# Mutating a minibinder against a Bacillota 8-oxo-dGTP diphosphatase

The target is 8-oxo-dGTP diphosphatase from Bacillota.

Target sequence: MEKWDVYDKNRKFLHRTHERGVPIKDGDYHIVAHAWIRNNQKQLLLTKRHPNKPFGDLWEYPGGSIMIGESSLQGVLREIKEEIGVNLDPNNATLLKTERRDQYHDFNDIWLFDQEVDLSETSLQPEEVMDIKWVSKDELNEMEEENLLVPLVYIKELFD

Starting binder: MEDEELTEEEKKANEKLLEAALKGIEKRKGAKREKAEELYEQMEKAFKEKRPKKFKHSVIKILGYFQFLEDQENGRPSRR

Modelled complex:
């Protein structure tokens, strides 16, 4: 069973853990992290969620929950390797933004990696990721208009 | 870009989905209610625009959020 380190609303570490599937206490938060991956053409990488997951068939930039004992960077590197088989370079990581999401009981760390990825060499985790693609700004806007995007923060300045 | 027009039966089913979503919102407060209302507005807009694929995507969003909340409240697996 997966376990998470617990923080308060100001991101103070509370030195206790929470298990996946246990009701989260009001005022308790965990950390999730997502990765924007950007190529030399200033396109950003999106993945399509498996239809059996919540938000199935919608697209997102990938990520997941940070496990006990991991830093945010360690966790996002692990999640990307697990989901799409990509070894992101931690030396090129930039923490763009952290947001507290009271509607999800978490802090969402949004990372940027400027790194080329050959999509033909990715290995998608078959129970979690259905598809992967590079998108331009116009393509992201079209997907947003069609309600195709998982509700996350989409930082459109990254295309500039 | 829209697909095929809905039958009257399908239109009625979508109206029932809108009603069910409103009932799910009524149970919520604070930031959780605000999020659900935001997603409902997307549903309602897609319905009024007669955009069936867009409406389907909005249903996935709001049901996904309700499922997340139910799982969290009942100790079931939450989203990644």
């Amino acid at each position: 069973m997966e376990k998470w380190d617990v923080y308060d609303k100001n991101r103070k570490f509370l030195h206790r853990t929470h298990e996946r599937g246990v009701p989260i206490k009001d005022g308790d938060y965990h950390i999730v992290a997502h990765a924007w991956i950007r190529n030399n053409q200033k396109q950003l990488l999106l993945t399509k969620r498996h239809p059996n997951k919540p938000f199935g068939d919608l697209w997102e930039y990938p990520g997941g929950s940070i496990m006990i004992g991991e830093s945010s960077l360690q966790g996002v590197l692990r999640e990307i390797k697990e989901e799409i088989g990509v070894n992101l370079d931690p030396n090129n990581a930039t923490l763009l933004k952290t947001e507290r999401r009271d509607q999800y009981h978490d802090f969402n760390d949004i990372w940027l990696f400027d790194q080329e990825v050959d999509l033909s060499e990715t290995s998608l985790q078959p129970e979690e990721v259905m598809d992967i693609k590079w998108v331009s700004k116009d393509e992201l806007n079209e997907m947003e208009e069609e309600n195709l995007l998982v509700p996350l923060v989409y930082i459109k300045e990254l295309f500039d | 870009m829209e697909d095929e027009e809905l039958t009257e039966e399908e239109k009625k089913a979508n109206e029932k989905l809108l009603e069910a979503a409103l009932k799910g919102i009524e149970k919520r407060k604070g930031a959780k209610r605000e999020k659900a209302e935001e997603l409902y507005e997307q549903m309602e807009k897609a319905f009024k625009e007669k955009r069936p694929k867009k409406f389907k995507h909005s249903v996935i969003k709001i049901l996904g959020y309700f499922q997340f909340l139910e799982d969290q409240e009942n100790g079931r697996p939450s989203r990644r």

All structures and outcomes below are model predictions, and none has been checked by experiment.

## 1. R51→K + F68→Y

Binder R51, in a loop, formed a salt bridge with target E146, while F68 on helix 3 lay against target Y104. Compared with the starting design, this variant was predicted to be about equivalent.

K51 found no lasting contact, and Y68 kept the packing while hydrogen-bonding to the Y104 backbone. The loss and gain may have cancelled, or both may have been minor. Neither mutation was kept.

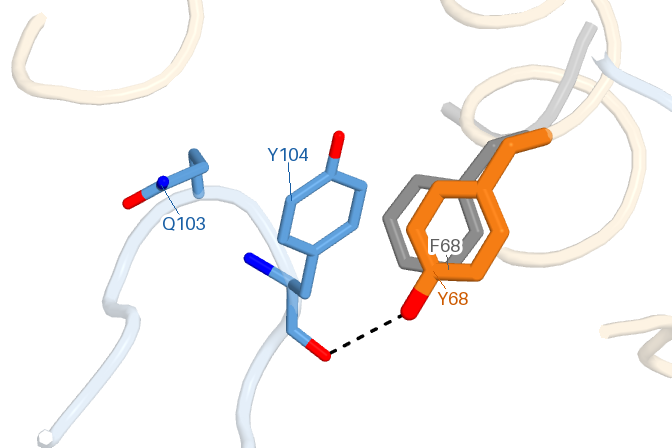
F68→Y beside target Q103 and Y104, with the old side chain gray, the new one orange and target residues blue, as in all close-ups. Dashes in these pictures mark polar contacts in a single prediction; the text counts only contacts that most of the models share.

## 2. H57→R + Y65→F

On binder helix 3, H57 hydrogen-bonded to the target's E146 backbone and touched N147 and L148. Y65 bonded to the target's Q103 backbone and rested on Y104. Predicted affinity increased, and this variant became the parent sequence.

R57 retained the histidine's contacts, reached target L58 and added a salt bridge with E146. F65 gave up the hydrogen bond but packed against Q103 and Y104. A long, positive side chain beside a glutamate plausibly helped, though this variant could not separate the mutations.

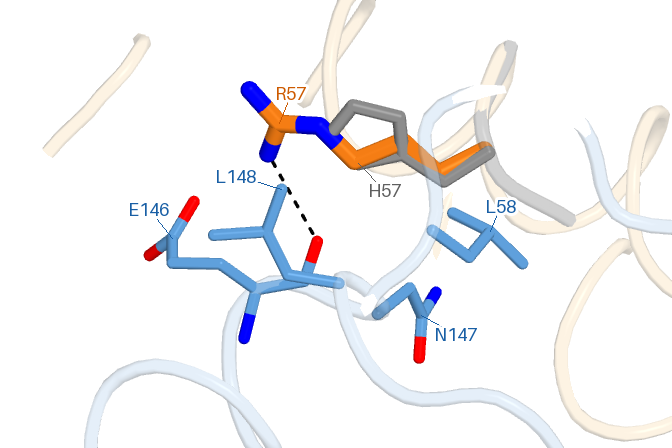
H57→R with target L58, E146, N147 and L148.

## 3. G64→M + R79→M

Binder G64 on helix 3 only grazed target P54 and F55, and R79 in the C-terminal tail had little contact with target R49. Modelled binding dropped sharply, so the parent sequence stayed.

The variant could not be placed reliably on the target. Methionine may have crowded the space that glycine left open, or the tail may have needed its charge, but the sparse original contacts settled neither idea.

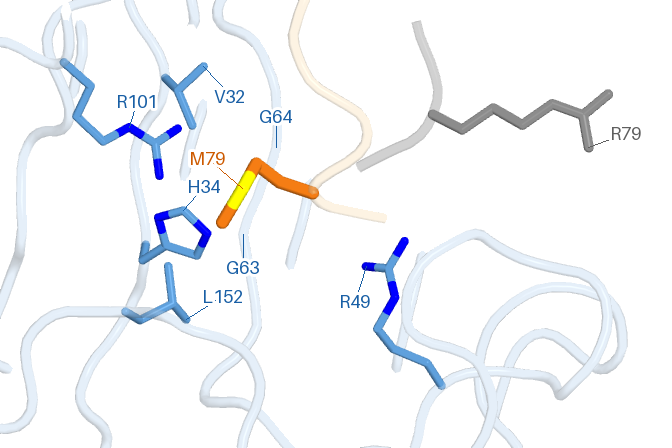
R79→M laid onto the parent's pose, near target residues including H34, R49 and R101.

## 4. K32→R + K35→Q

Both lysines sat on binder helix 2 and leaned on target Q103. The pair of mutations had a neutral influence on predicted binding and was not carried forward.

R32 hydrogen-bonded to the Q103 backbone and Q35 to Q103 itself, with the packing preserved. Polar groups here may bond to water about as readily, which would leave little net gain.

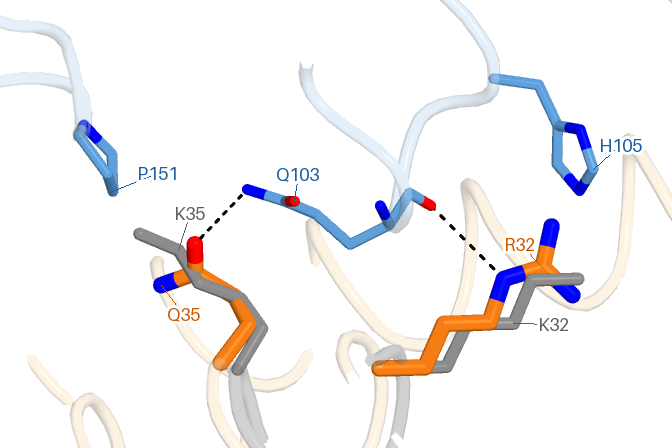
K32→R and K35→Q with target Q103, H105 and P151.

## 5. R57→K

Binder R57 packed against target L58, N147 and L148 and held E146 through both its charge and its backbone. In the predictions, the lysine variant fell far short of the parent sequence and was dropped.

K57 touched only N147, and the binder shifted. Binder K54, K61 and Q72 lost packing on target E146, L58 and I24, respectively, which a new salt bridge from R79 to target E128 did not offset. Positive charge alone was apparently insufficient: arginine's flat guanidinium group can pack and donate hydrogen bonds in ways lysine's amine cannot.

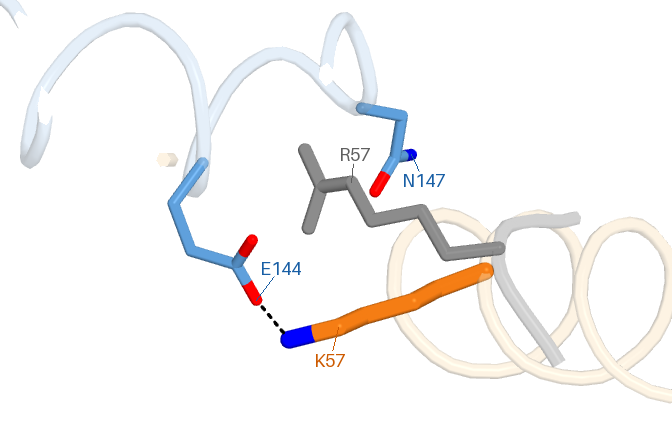
R57→K near target E144 and N147, with the old binder laid onto the new pose.

## 6. K54→I + R57→K

Binder K54 on helix 3 made a salt bridge with target E145, bonded to its backbone and contacted E146 and N147. R57 held the neighboring stretch through L148. The computed result was far worse than the parent sequence, which was retained.

No dependable pose emerged. R57→K had already been very damaging alone, so the isoleucine's share was unclear, although it removed the charge that paired with E145.

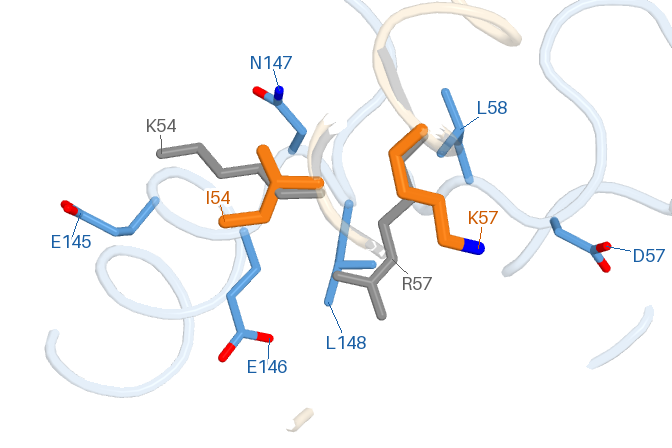
K54→I and R57→K with target D57, L58 and E145 through L148.

## 7. K54→T

Here binder K54, the partner of target E145, was changed alone. Predicted affinity decreased, and the mutation was set aside.

T54 still packed against target E146 and N147 and kept the backbone hydrogen bond to N147, but lost E145. Binder R51 and R57 also lost their salt bridges to E146. A long, positive side chain at 54 therefore seemed to support the surrounding charge network.

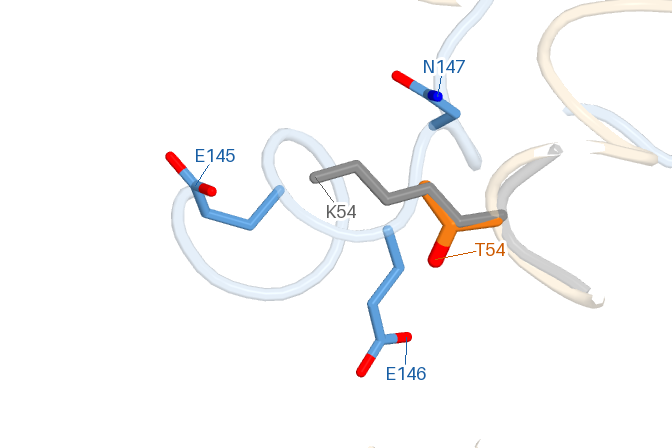
K54→T with target E145, E146 and N147.

## 8. R57→I + F68→M

Binder R57 engaged target L58 and E146 through L148, while F68, farther along helix 3, rested on target Y104. With both replaced, modelled binding fell steeply, and the parent sequence stood.

The model found no convincing placement. Isoleucine cannot supply arginine's polar bonds, and methionine lacks a ring to set against Y104. The earlier sensitivity of position 57 made it a likely contributor, but neither mutation was tried alone.

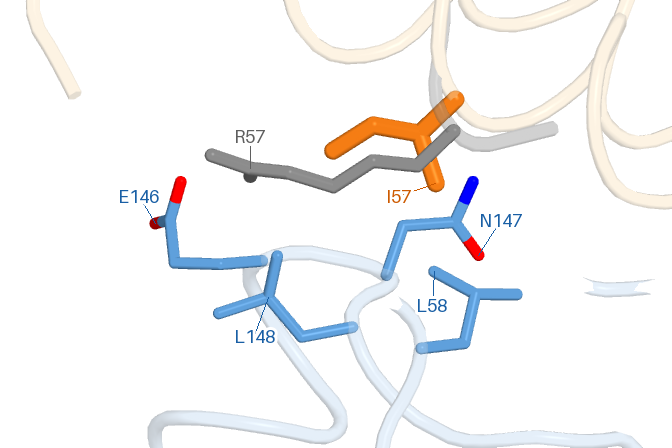
R57→I with target L58, E146, N147 and L148.

## 9. G64→W

Binder G64, with no side chain, scarcely met target P54 and F55. Tryptophan here disfavored predicted binding and was not kept.

W64 did pack on both residues, but binder I60 lost target L58, K61 lost a hydrogen bond to target N147, and P77 lost target R20. The ring probably gained its contacts by disturbing the fit elsewhere. A need for a small residue here would also be consistent with variant 3.

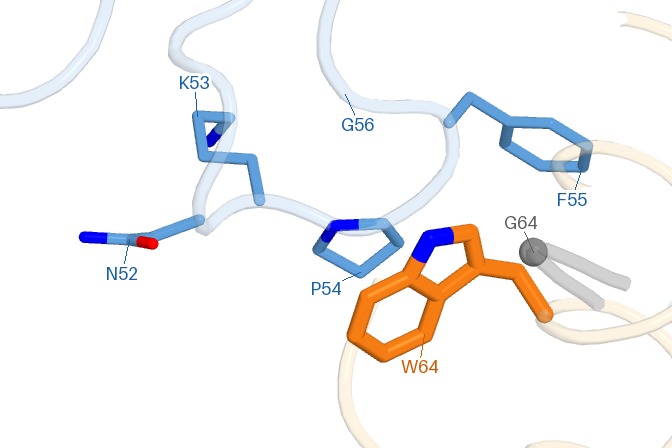
G64→W against the target segment from N52 to G56.

## 10. I60→M + F65→A

On binder helix 3, I60 sat against target F55 and L58, and F65 against target Q103 and Y104. This variant heavily underperformed the parent sequence in the predictions and was discarded.

Its pose was too uncertain to read contacts from. Alanine removed an aromatic surface, and methionine replaced a compact branched side chain with a flexible one. Either could have loosened the hydrophobic packing.

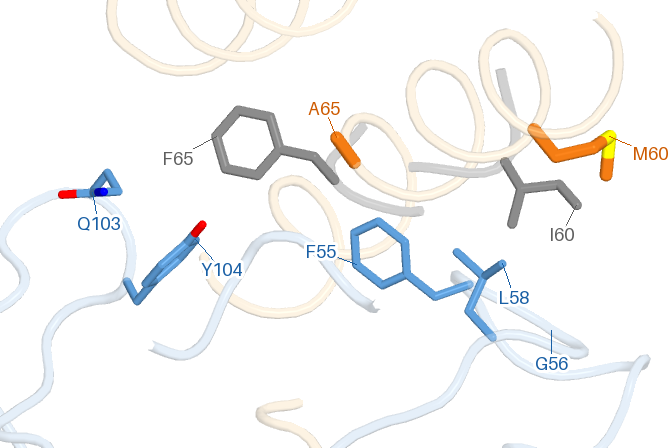
I60→M and F65→A with target F55, G56, L58, Q103 and Y104.

## 11. K61→R

Binder K61 on helix 3 lay along target L58, N147 and P151 and hydrogen-bonded to N147. Arginine came out roughly level in the model, leaving the parent sequence unchanged.

R61 kept the packing and traded that hydrogen bond for a salt bridge with target E144 and a bond to the L149 backbone. The packing shared by both side chains may have mattered more than their polar tips.

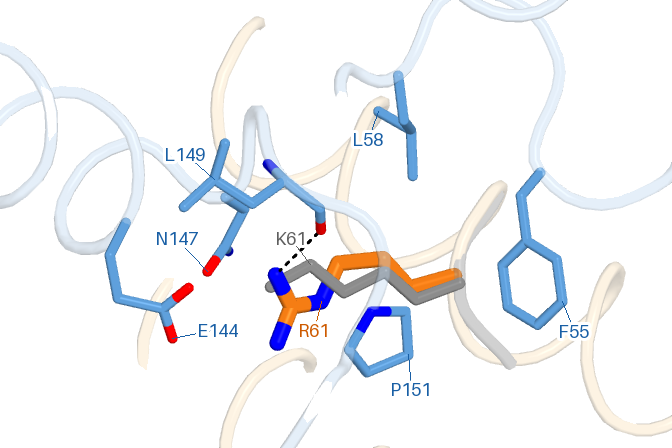
K61→R with target F55, L58, E144, N147, L149 and P151.

## 12. N74→V

Binder N74, at the end of helix 3, made only glancing contact with target P23. Predicted affinity went down with valine, so asparagine stayed.

V74 was just as remote from P23, and the contacts did not explain the result. One possibility is that a β-branched residue suited the end of the helix poorly.

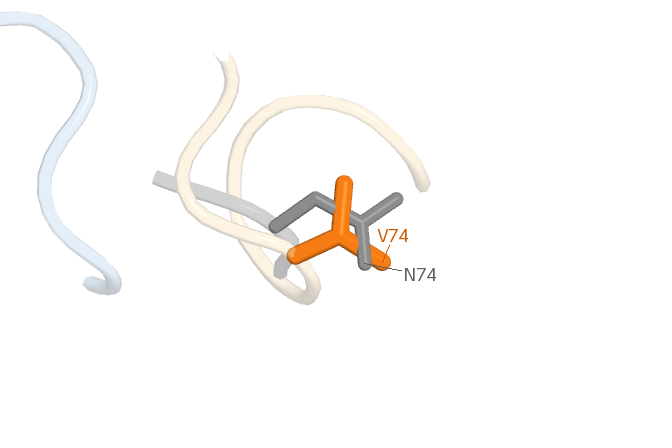
N74→V, with no target residue close enough to be drawn.

## 13. K35→F

Binder K35 on helix 2 packed against target Q103. With phenylalanine, modelled binding rose, and this variant became the parent sequence.

F35 reached target Y104 and P151 as well as Q103, although binder A31 lost its contact with Q103 and K61 its hydrogen bond to target N147. Rings pack well against tyrosine and proline, so covering this nonpolar surface probably offered more than glutamine's hydrogen bond had in variant 4.

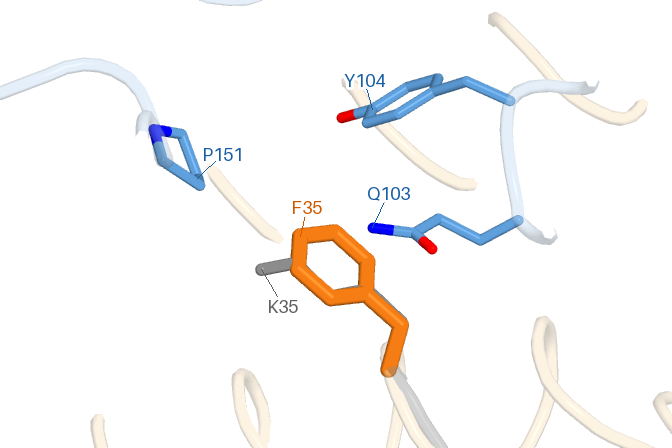
K35→F with target Q103, Y104 and P151.

## 14. F65→Y

Binder F65 packed on target Q103 and Y104, and this mutation restored the starting tyrosine. Its influence on predicted binding was neutral, so F65 remained.

Y65 kept the packing and regained the hydrogen bond to the Q103 backbone, while binder K32 lost contact with Q103. The ring seemed to matter more than the hydroxyl. Although the background had changed, this also pointed to H57→R as the main source of the gain in variant 2.

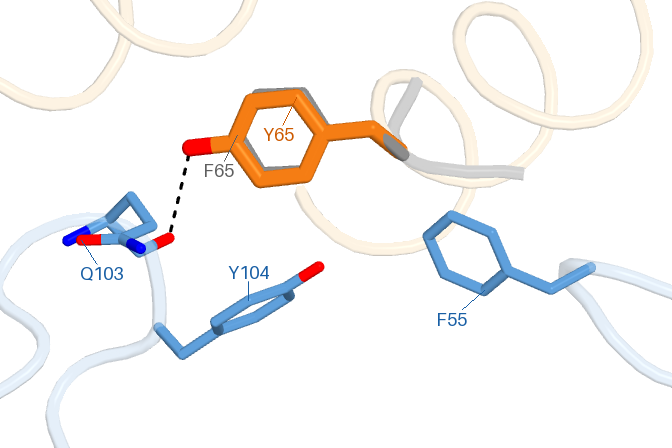
F65→Y with target F55, Q103 and Y104.

## 15. K61→M + R80→V

Binder K61 packed on target L58, N147 and P151 and now bonded to the L149 backbone. Terminal R80, which had formed salt bridges with target E60 and E83 in the starting design, only brushed target R49 in this parent. The variant outperformed the parent sequence in the predictions and replaced it.

M61 kept the packing on L58 and N147. V80 nestled against target F55 and Y104, with its backbone hydrogen-bonded to H34 and R101. Binder Q72, S78 and R79 gained contacts with target Y104, P54 and R49, respectively, while K32 lost a bond to H105. A better-seated tail is a plausible explanation, but M61 may have contributed too.

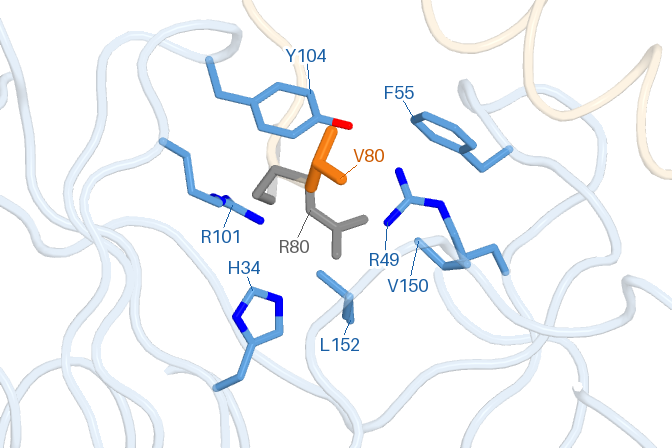
R80→V among target residues including H34, F55, R101 and Y104.

## 16. R57→F + E73→L

Binder R57 still bonded to target E146 and packed on N147 and L148, while E73, late in helix 3, hardly reached target P23. The computed outcome was worse than the parent sequence, and neither mutation was kept.

F57 packed on target L58 and N147, and L73 on P23. However, the bonds from position 57 to E146 disappeared, as did the R51 salt bridge to E146 and the F35 contact with target P151. New contacts elsewhere did not compensate. As with lysine, losing the hold on E146 was the likely cost, though L73 was not assessed separately.

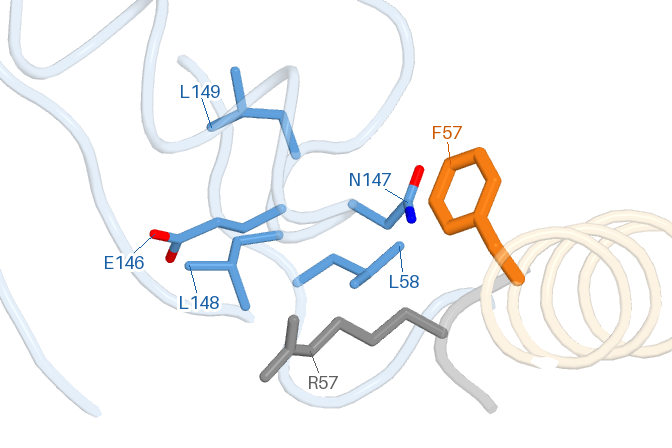
R57→F with target L58 and E146 through L149.

## 17. K54→E

Binder K54 paired with target E145 and contacted N147, and this mutation reversed its charge. Predicted affinity declined, so the parent sequence was retained.

E54 made no persistent contact and the pose moved. Binder K53 picked up target E146 and N147, but R51 lost E146 and F35 lost target P151. As with threonine, the missing E145 salt bridge probably hurt, here perhaps compounded by repulsion from the target's glutamates.

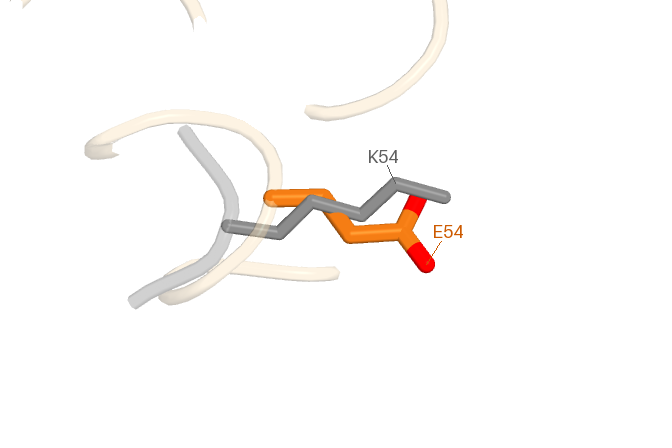
K54→E, with the old binder laid onto the new pose and no target residue near enough to draw.

## The best design and what the target favors

Variant 15 was the best overall, carrying K35→F + H57→R + K61→M + Y65→F + R80→V. It was predicted to bind far better than the starting design, with a confidently modelled interface.

Final binder: MEDEELTEEEKKANEKLLEAALKGIEKRKGAKREFAEELYEQMEKAFKEKRPKKFKRSVIMILGFFQFLEDQENGRPSRV

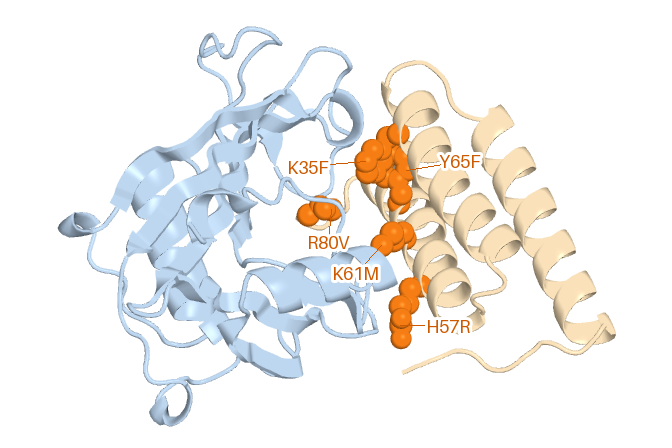
The final complex, with the target pale blue, the binder pale orange and side chains that differ from the start as orange spheres.

The predictions favored lysine at binder position 54 and, especially, arginine at 57, facing the target's acidic E145 and E146. They also favored nonpolar packing: phenylalanine at 35 against target Q103 and P151, and either phenylalanine or tyrosine at 65 and 68 against Y104. Binder I60 and M61 covered target L58, though neither residue's contribution was isolated. In the tail, V80 sat against target F55 and Y104, while R79 formed salt bridges with target E60 and E83.

The models argued against replacing R57, even with lysine, removing the positive charge at 54, adding bulk at 64 or putting valine at 74. Extra polar bonds at binder positions 32, 35, 61, 65 and 68 brought no clear predicted benefit, and new packing did not pay when established contacts with E146 or L58 were lost along the way.